Biochemist: The target is a phage tail assembly protein from Alcaligenes, or possibly one domain of it: MKDETIQKQTPVTTQPGQVELDTPIKRGADVITHVQLRKPKSGELRGLNLANLANLDVSSLIKLIPRISQPALVEQEVANLDPADLTALGVEVATFLAPKKLQQDFQ

The starting nanobody, numbered sequentially along its chain, is: QVQLQESGGGLVQPGGSLRLSCAASGSVSLGYIVGWYRQAPGKQREPVAISLSRSNIGYAEPVKGRFTISRDNAQNKVYLQMNSLKPEDTAVYYCWLYQLPTGEESWGQGTQVTVSS

This is the structural model for those sequences.
Amino acid sequence: MKDETIQKQTPVTTQPGQVELDTPIKRGADVITHVQLRKPKSGELRGLNLANLANLDVSSLIKLIPRISQPALVEQEVANLDPADLTALGVEVATFLAPKKLQQDFQ
Amino acid sequence: QVQLQESGGGLVQPGGSLRLSCAASGSVSLGYIVGWYRQAPGKQREPVAISLSRSNIGYAEPVKGRFTISRDNAQNKVYLQMNSLKPEDTAVYYCWLYQLPTGEESWGQGTQVTVSS
Repeated sequence: MKDETIQKQTPVTTQPGQVELDTPIKRGADVITHVQLRKPKSGELRGLNLANLANLDVSSLIKLIPRISQPALVEQEVANLDPADLTALGVEVATFLAPKKLQQDFQ
Repeated sequence: QVQLQESGGGLVQPGGSLRLSCAASGSVSLGYIVGWYRQAPGKQREPVAISLSRSNIGYAEPVKGRFTISRDNAQNKVYLQMNSLKPEDTAVYYCWLYQLPTGEESWGQGTQVTVSS
């Protein structure tokens, strides 16, 4: 049985909304290497502008990602992400907001 | 403005394989959706495959299990691996790109794929 240490990471699978971080988040001895985002519910968008989210607005992403991430991140962790990792997460958010008709003929 | 250039089309026997490539250049945004569409003579252009992101991919029913879309975001290239080709796959294949967040669409000029029966 092979055990994975914190310095050797499993490649990201092709799961919608999942991002492998270039710069993992450290929580004491724990390391977060992958963040799974889910599609937000309307109530989770309260106080946020959809156009700003679609434009990868940093302030909006810092507020939204904690609400929809697994493991659940806190705002400070999102605010301290490597910019490339924040961008990757922001792209996933933007794709959740894309018109449904773009996907209706695909499985 | 984004410009798309397809390549890799050609003539292949039934059961064969081809790999199509699409190079995107110009003002490509950080977030974009890419896909492949095809049009056979006398028919409407129809969807083939879509990649909303590297982790979010979909296929049209007739090609599912036979075709694989992939992308290289560093080089802004999109690929379509087509296996187990059938005569009904004969068409001009178009690369398509949808800019996030503007919704601006771009199309390539197409590449001919012919599967001889």

Structural biologist: Every structure and outcome here is a computed prediction, not a laboratory measurement.

Biochemist: What does p.Ile50Asp do, in CDR2, where the isoleucine packs against target Phe106?

Structural biologist: It comes out far behind in the prediction, with no reliable binding arrangement. Burying a negative charge against an aromatic ring is probably costly.

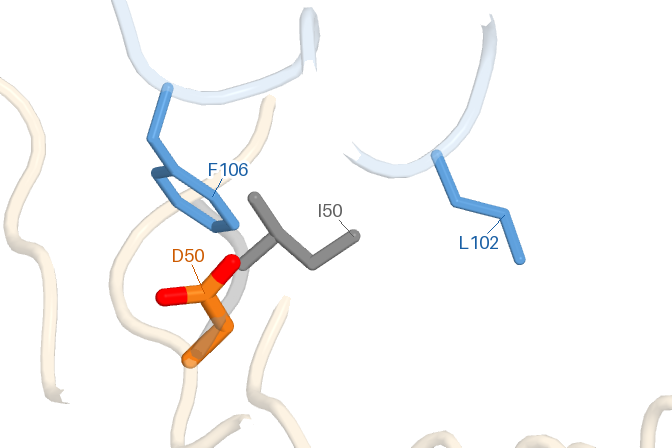
The p.Ile50Asp site near target Leu102 and Phe106, with the old side chain gray, the new one orange and target residues blue. Each close-up shows one of several predicted models, with close polar atoms joined by dashes; a bond that most other predictions lack is treated as absent in the text.

Biochemist: Ser53, also in CDR2, hydrogen-bonds to target Glu92. What about p.Ser53Lys?

Structural biologist: That is expected to hurt badly, and the complex becomes uncertain. Lysine could pair with glutamate, but may be too long for a gap that a short hydroxyl bridges.

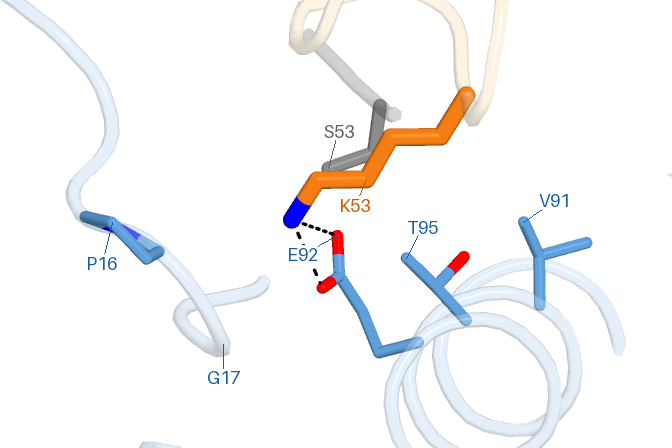
The p.Ser53Lys site, with target Pro16, Glu92 and Thr95.

Biochemist: In CDR3, Pro101 rests on target Ala54 and Asn55. How does p.Pro101Ser fare?

Structural biologist: The prediction is essentially unchanged, so the parent stays. Serine only grazes those residues, suggesting that the proline's packing contributes little.

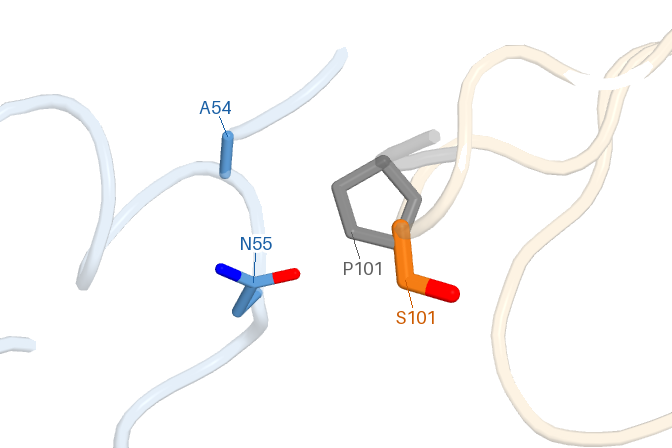
The p.Pro101Ser site beside target Ala54 and Asn55.

Biochemist: And p.Gly31Ala in CDR1, where the glycine just brushes target Val91?

Structural biologist: This variant comes out ahead and becomes the parent. Alanine lightly touches target Leu56 and Ala94, while binder Leu30 gains packing on target Leu56, and binder Tyr98 on target Pro99. The methyl group may steady the loop and settle its neighbours against this nonpolar surface.

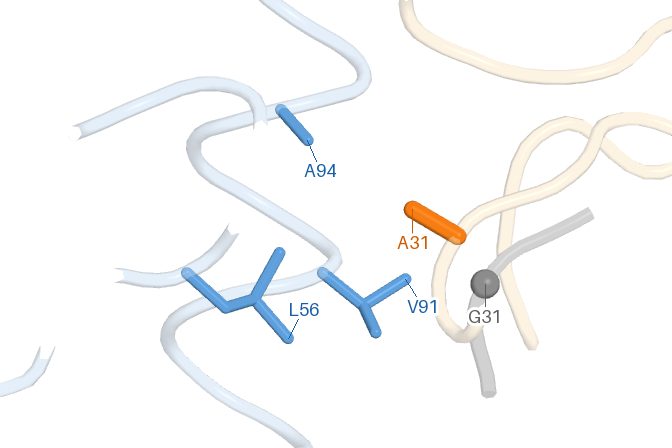
The p.Gly31Ala site among target Leu56, Val91 and Ala94.

Biochemist: Take p.Leu30Arg/p.Arg54Trp/p.Asn56Leu. Leu30 lies against target Leu56; in CDR2, Arg54 has no stable contact and Asn56 sits on target Pro16.

Structural biologist: Together they fall far behind in the prediction, leaving no trustworthy placement. Disturbed packing or tryptophan's bulk could be responsible, but this variant cannot separate them.

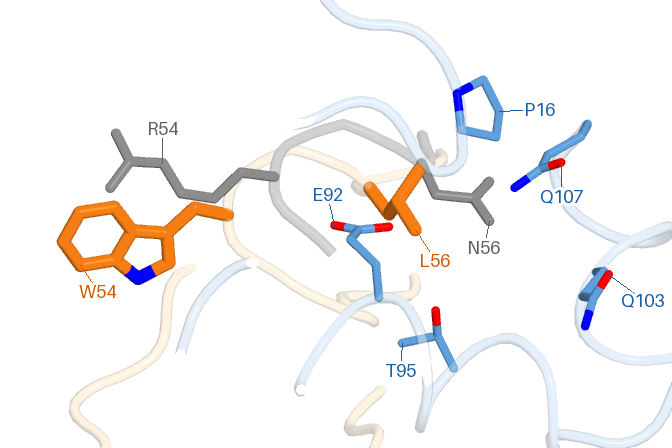
The p.Arg54Trp and p.Asn56Leu sites, with target Pro16, Glu92, Thr95 and Gln103.

Biochemist: Gly58 in CDR2 skims target Phe106 and Gln107. What happens with p.Gly58His?

Structural biologist: It is expected to hurt, although histidine packs on target Phe106 and hydrogen-bonds to target Gln103. Those contacts don't explain the setback.

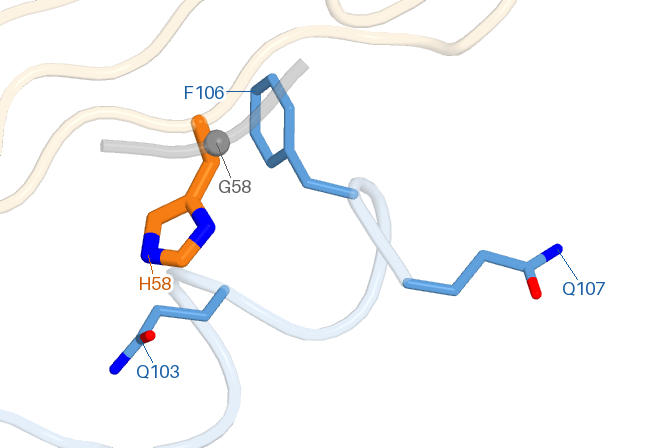
The p.Gly58His site near target Gln103, Phe106 and Gln107.

Biochemist: What of p.Tyr98Leu? That CDR3 tyrosine leans on target Pro99 and Leu102.

Structural biologist: The variant trails by a wide margin, with no convincing modelled complex. A broad, flat ring probably covers both nonpolar residues in a way that branched leucine cannot.

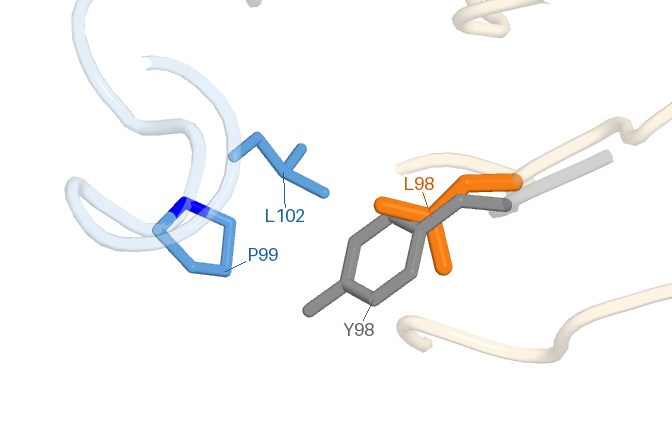
The p.Tyr98Leu site beside target Pro99 and Leu102.

Biochemist: How about p.Ile50Val, at the contact with target Phe106?

Structural biologist: A large loss is predicted, and the nanobody finds no dependable position. Valine is only one carbon smaller, and the contacts offer no clear reason for such sensitivity.

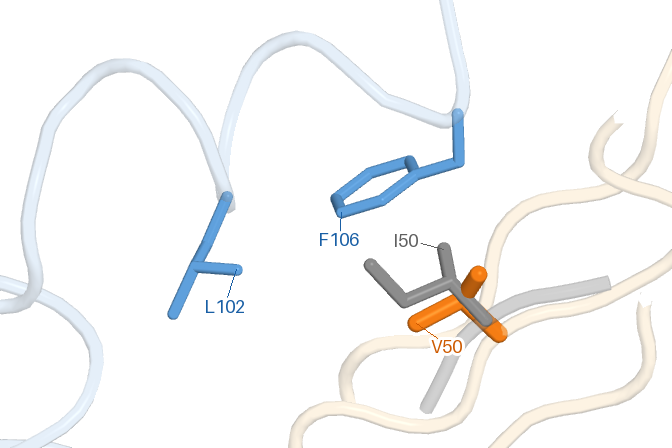
The p.Ile50Val site, with target Leu102 and Phe106.

Biochemist: And p.Gly58Thr, replacing the glycine that grazes target Phe106 and Gln107?

Structural biologist: It comes out behind. Threonine packs on target Phe106, but binder Leu30 loses target Leu56 and binder Tyr98 loses target Pro99. In this parent, the added side chain may nudge the nanobody off contacts elsewhere.

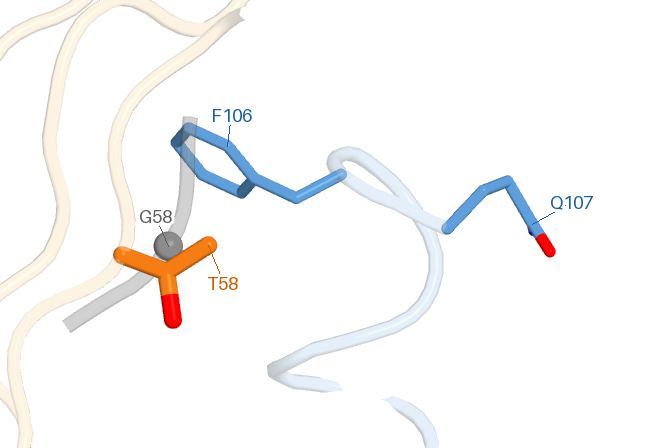
The p.Gly58Thr site near target Phe106 and Gln107.

Biochemist: What does p.Leu30Arg do alone, given the leucine's packing on target Leu56?

Structural biologist: It is expected to hurt, though less than the triple change that included it. Arginine still reaches target Leu56, but its charged tip is probably a poorer neighbour for a hydrophobic residue.

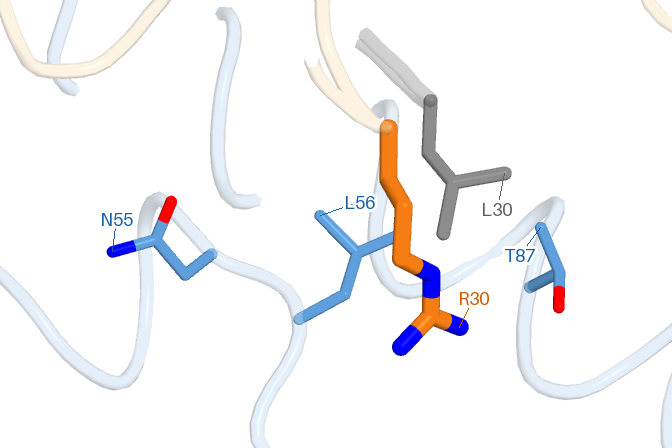
The p.Leu30Arg site, with target Asn55, Leu56 and Thr87.

Biochemist: Ala31 makes glancing contact with target Leu56 and Ala94. How does p.Ala31Leu compare?

Structural biologist: It lands far behind in the prediction, without a credible docking. There seems to be room for a methyl group but not for leucine.

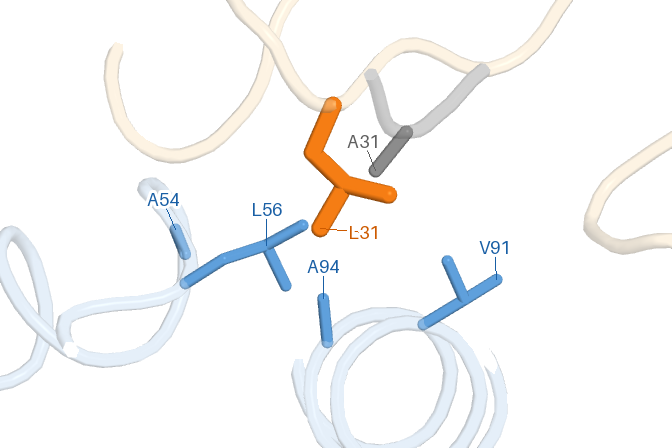
The p.Ala31Leu site among target Ala54, Leu56, Val91 and Ala94.

Biochemist: Consider p.Ile50Phe/p.Ser55Ile/p.Asn56Glu, all in CDR2. Ile50 meets target Phe106, Ser55 hydrogen-bonds to target Glu92 and the Gly17 backbone, and Asn56 meets target Pro16.

Structural biologist: The set is expected to hurt severely, and no placement is reliable. It adds bulk, removes a hydroxyl and may bring a negative charge near target Glu92, so no single change can be blamed.

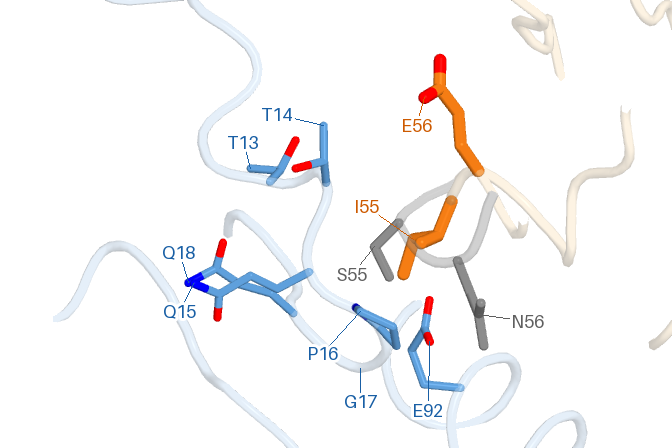
The p.Ser55Ile and p.Asn56Glu sites, laid onto the parent's pose, with target Pro16, Gly17 and Glu92.

Biochemist: What about p.Ser55Gly/p.Gly58His/p.Leu100Ile? Ser55 has those same hydrogen bonds, Gly58 skims target Phe106 and Gln107, and Leu100 in CDR3 packs on target Ala94, Thr95 and Ala98.

Structural biologist: This combination comes out ahead and is the new parent. Gly55 brushes target Thr14, Gln15 and Pro16, His58 packs on target Phe106, and Ile100 on target Ala94. Glycine might let CDR2 relax around the histidine, which was unfavorable alone, but no individual change can take the credit.

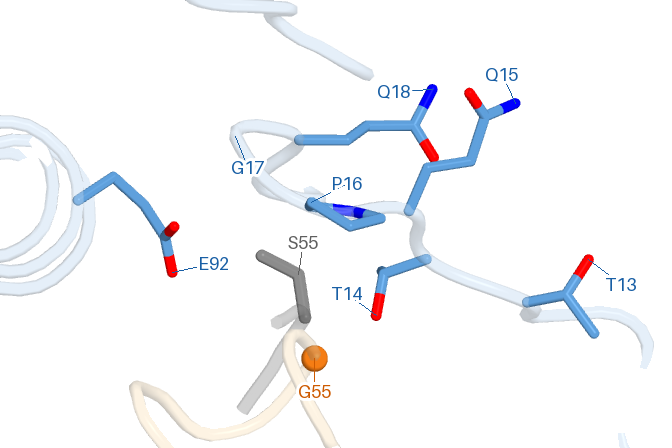
The p.Ser55Gly site beside target residues Thr13 through Gln18 and Glu92.

Biochemist: And p.Pro101Leu, where the proline meets target Ala54 and Asn55?

Structural biologist: The prediction puts it behind. Leucine keeps both contacts and adds target Ala51. Since serine was tolerated, extra bulk is a likelier problem than losing the proline ring.

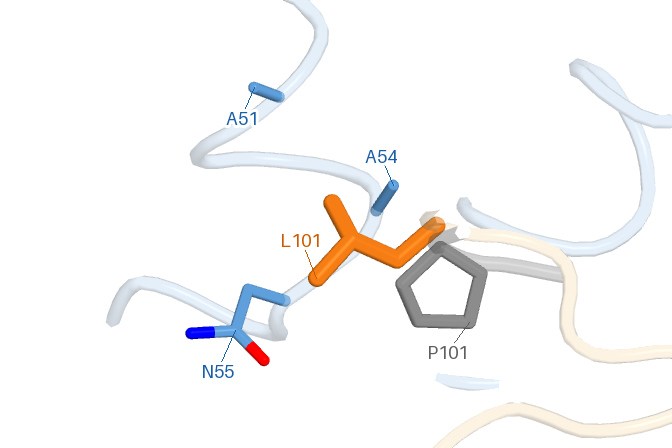
The p.Pro101Leu site, with target Ala51, Ala54 and Asn55.

Biochemist: Asn56 packs against target Pro16. What follows from p.Asn56Thr?

Structural biologist: It is expected to hurt considerably. Threonine makes only faint contact with target Pro16, Gly17 and Glu92. Asparagine's flat amide may lie against the proline better than a side chain that branches close to the backbone.

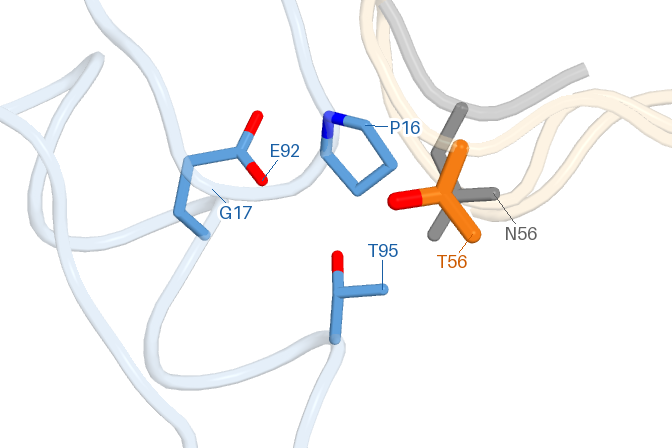
The p.Asn56Thr site near target Pro16, Gly17 and Glu92.

Biochemist: Leu52 in CDR2 packs on target Thr95 and Gln103, and its backbone hydrogen-bonds to that threonine. What about p.Leu52Asn?

Structural biologist: That comes out far behind, and the nanobody docks differently. Asparagine packs on target Val91 and hydrogen-bonds to target Glu92 and Thr95. These bonds apparently cannot replace the nonpolar packing that held the earlier arrangement.

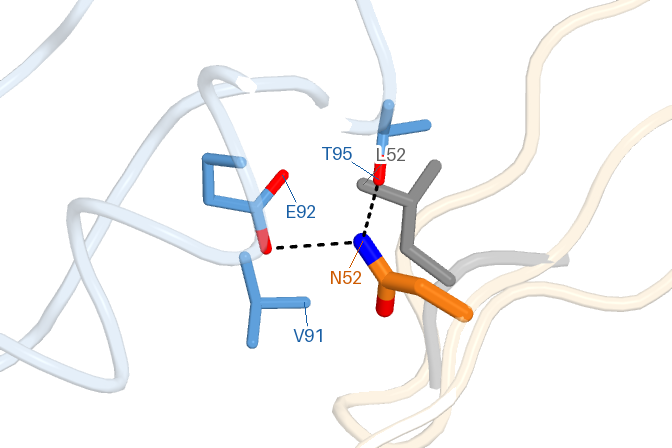
The p.Leu52Asn site, with the parent laid onto the new pose, beside target Val91, Glu92 and Thr95.

Biochemist: Take p.Gly55Ser/p.Ile57Leu/p.Ile100Leu. Gly55 brushes target Thr14 through Pro16, Ile57 in CDR2 has no lasting contact, and Ile100 sits on target Ala94.

Structural biologist: They finish far behind in the prediction. Ser55 hydrogen-bonds to target Glu92 and the Gln18 backbone, Leu57 has no consistent partner, and Leu100 still meets target Ala94. The contacts don't account for it. His58 may depend on Gly55 or Ile100, though the change at 57 clouds that reading.

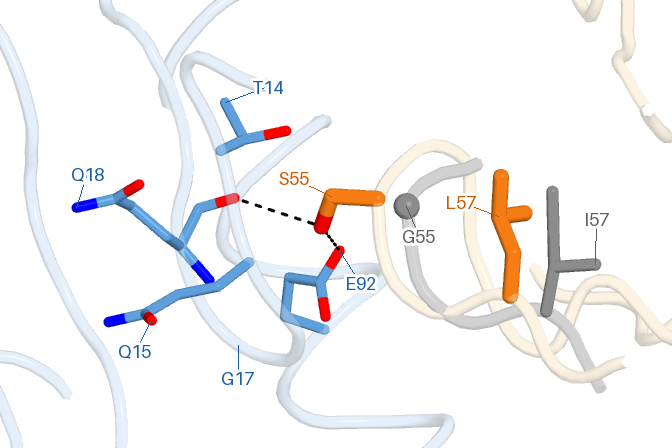
The p.Gly55Ser and p.Ile57Leu sites, with target Thr14, Gln15, Gln18 and Glu92.

Biochemist: How does p.Ile50Thr fare, where the isoleucine packs on target Phe106?

Structural biologist: It is expected to help greatly and is carried forward. Threonine keeps that contact. Binder Ile33 and Leu52 gain packing on target Leu102, and binder His58 hydrogen-bonds to the target Gln103 backbone, while framework Pro47 loses target Asp105. A small, uncharged side chain may let this end of the target settle in. Size alone cannot explain it, because similarly shaped valine did badly in an earlier parent; the hydroxyl or the intervening changes may matter.

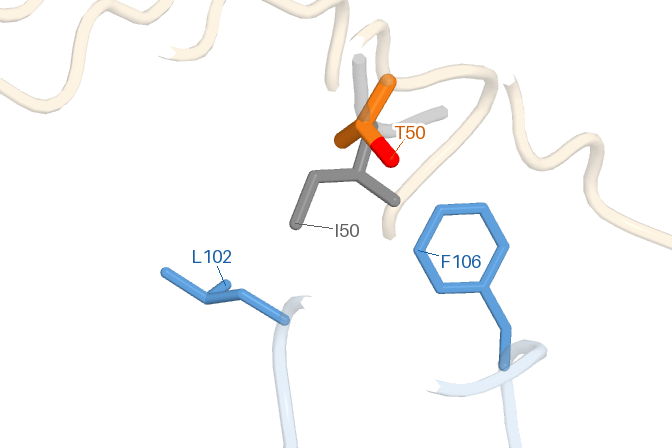
The p.Ile50Thr site beside target Leu102 and Phe106.

Biochemist: Which design is best overall?

Structural biologist: The one carrying p.Gly31Ala/p.Ile50Thr/p.Ser55Gly/p.Gly58His/p.Leu100Ile, which is far ahead of the start and has a confidently predicted interface: QVQLQESGGGLVQPGGSLRLSCAASGSVSLAYIVGWYRQAPGKQREPVATSLSRGNIHYAEPVKGRFTISRDNAQNKVYLQMNSLKPEDTAVYYCWLYQIPTGEESWGQGTQVTVSS

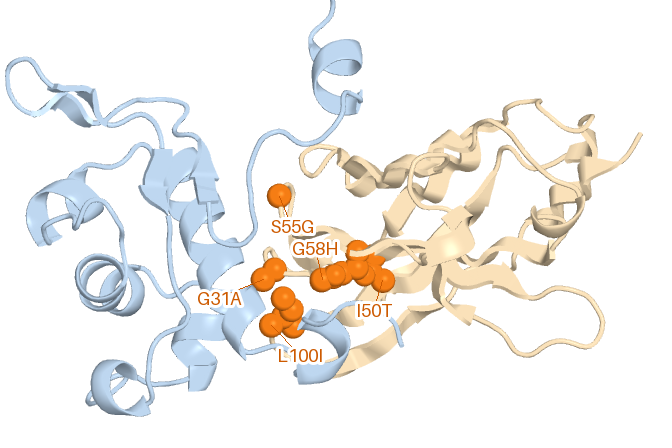
The whole final complex, with the target pale blue, the binder pale orange and side chains that differ from the start as orange spheres.

Biochemist: So what does this target want from a binder?

Structural biologist: The predictions favor close nonpolar packing around target Leu102 and Phe106. Binder Ile33, Leu52, Trp96 and Tyr98 surround the leucine, with the tyrosine's ring also covering target Pro99. Binder Pro47, Thr50 and His58 meet the phenylalanine, and the histidine hydrogen-bonds to target Asp105 and the Gln103 backbone.

Elsewhere, they favor hydrophobic Leu52 against target Thr95, short polar Ser53 for target Glu92, Asn56 on target Pro16, and Leu30 on target Leu56. The binder does best with alanine at 31 and something compact at 101. Gly55, His58 and Ile100 are supported only as a set, and Thr50 only alongside them.

The predictions argue against charge at binder positions 30, 50 and 53, bulk at 31 and 101, valine at 50, threonine at 56, and giving up Leu52 or the ring at 98. Extra hydrogen bonds or contacts alone are no reason to expect tighter binding.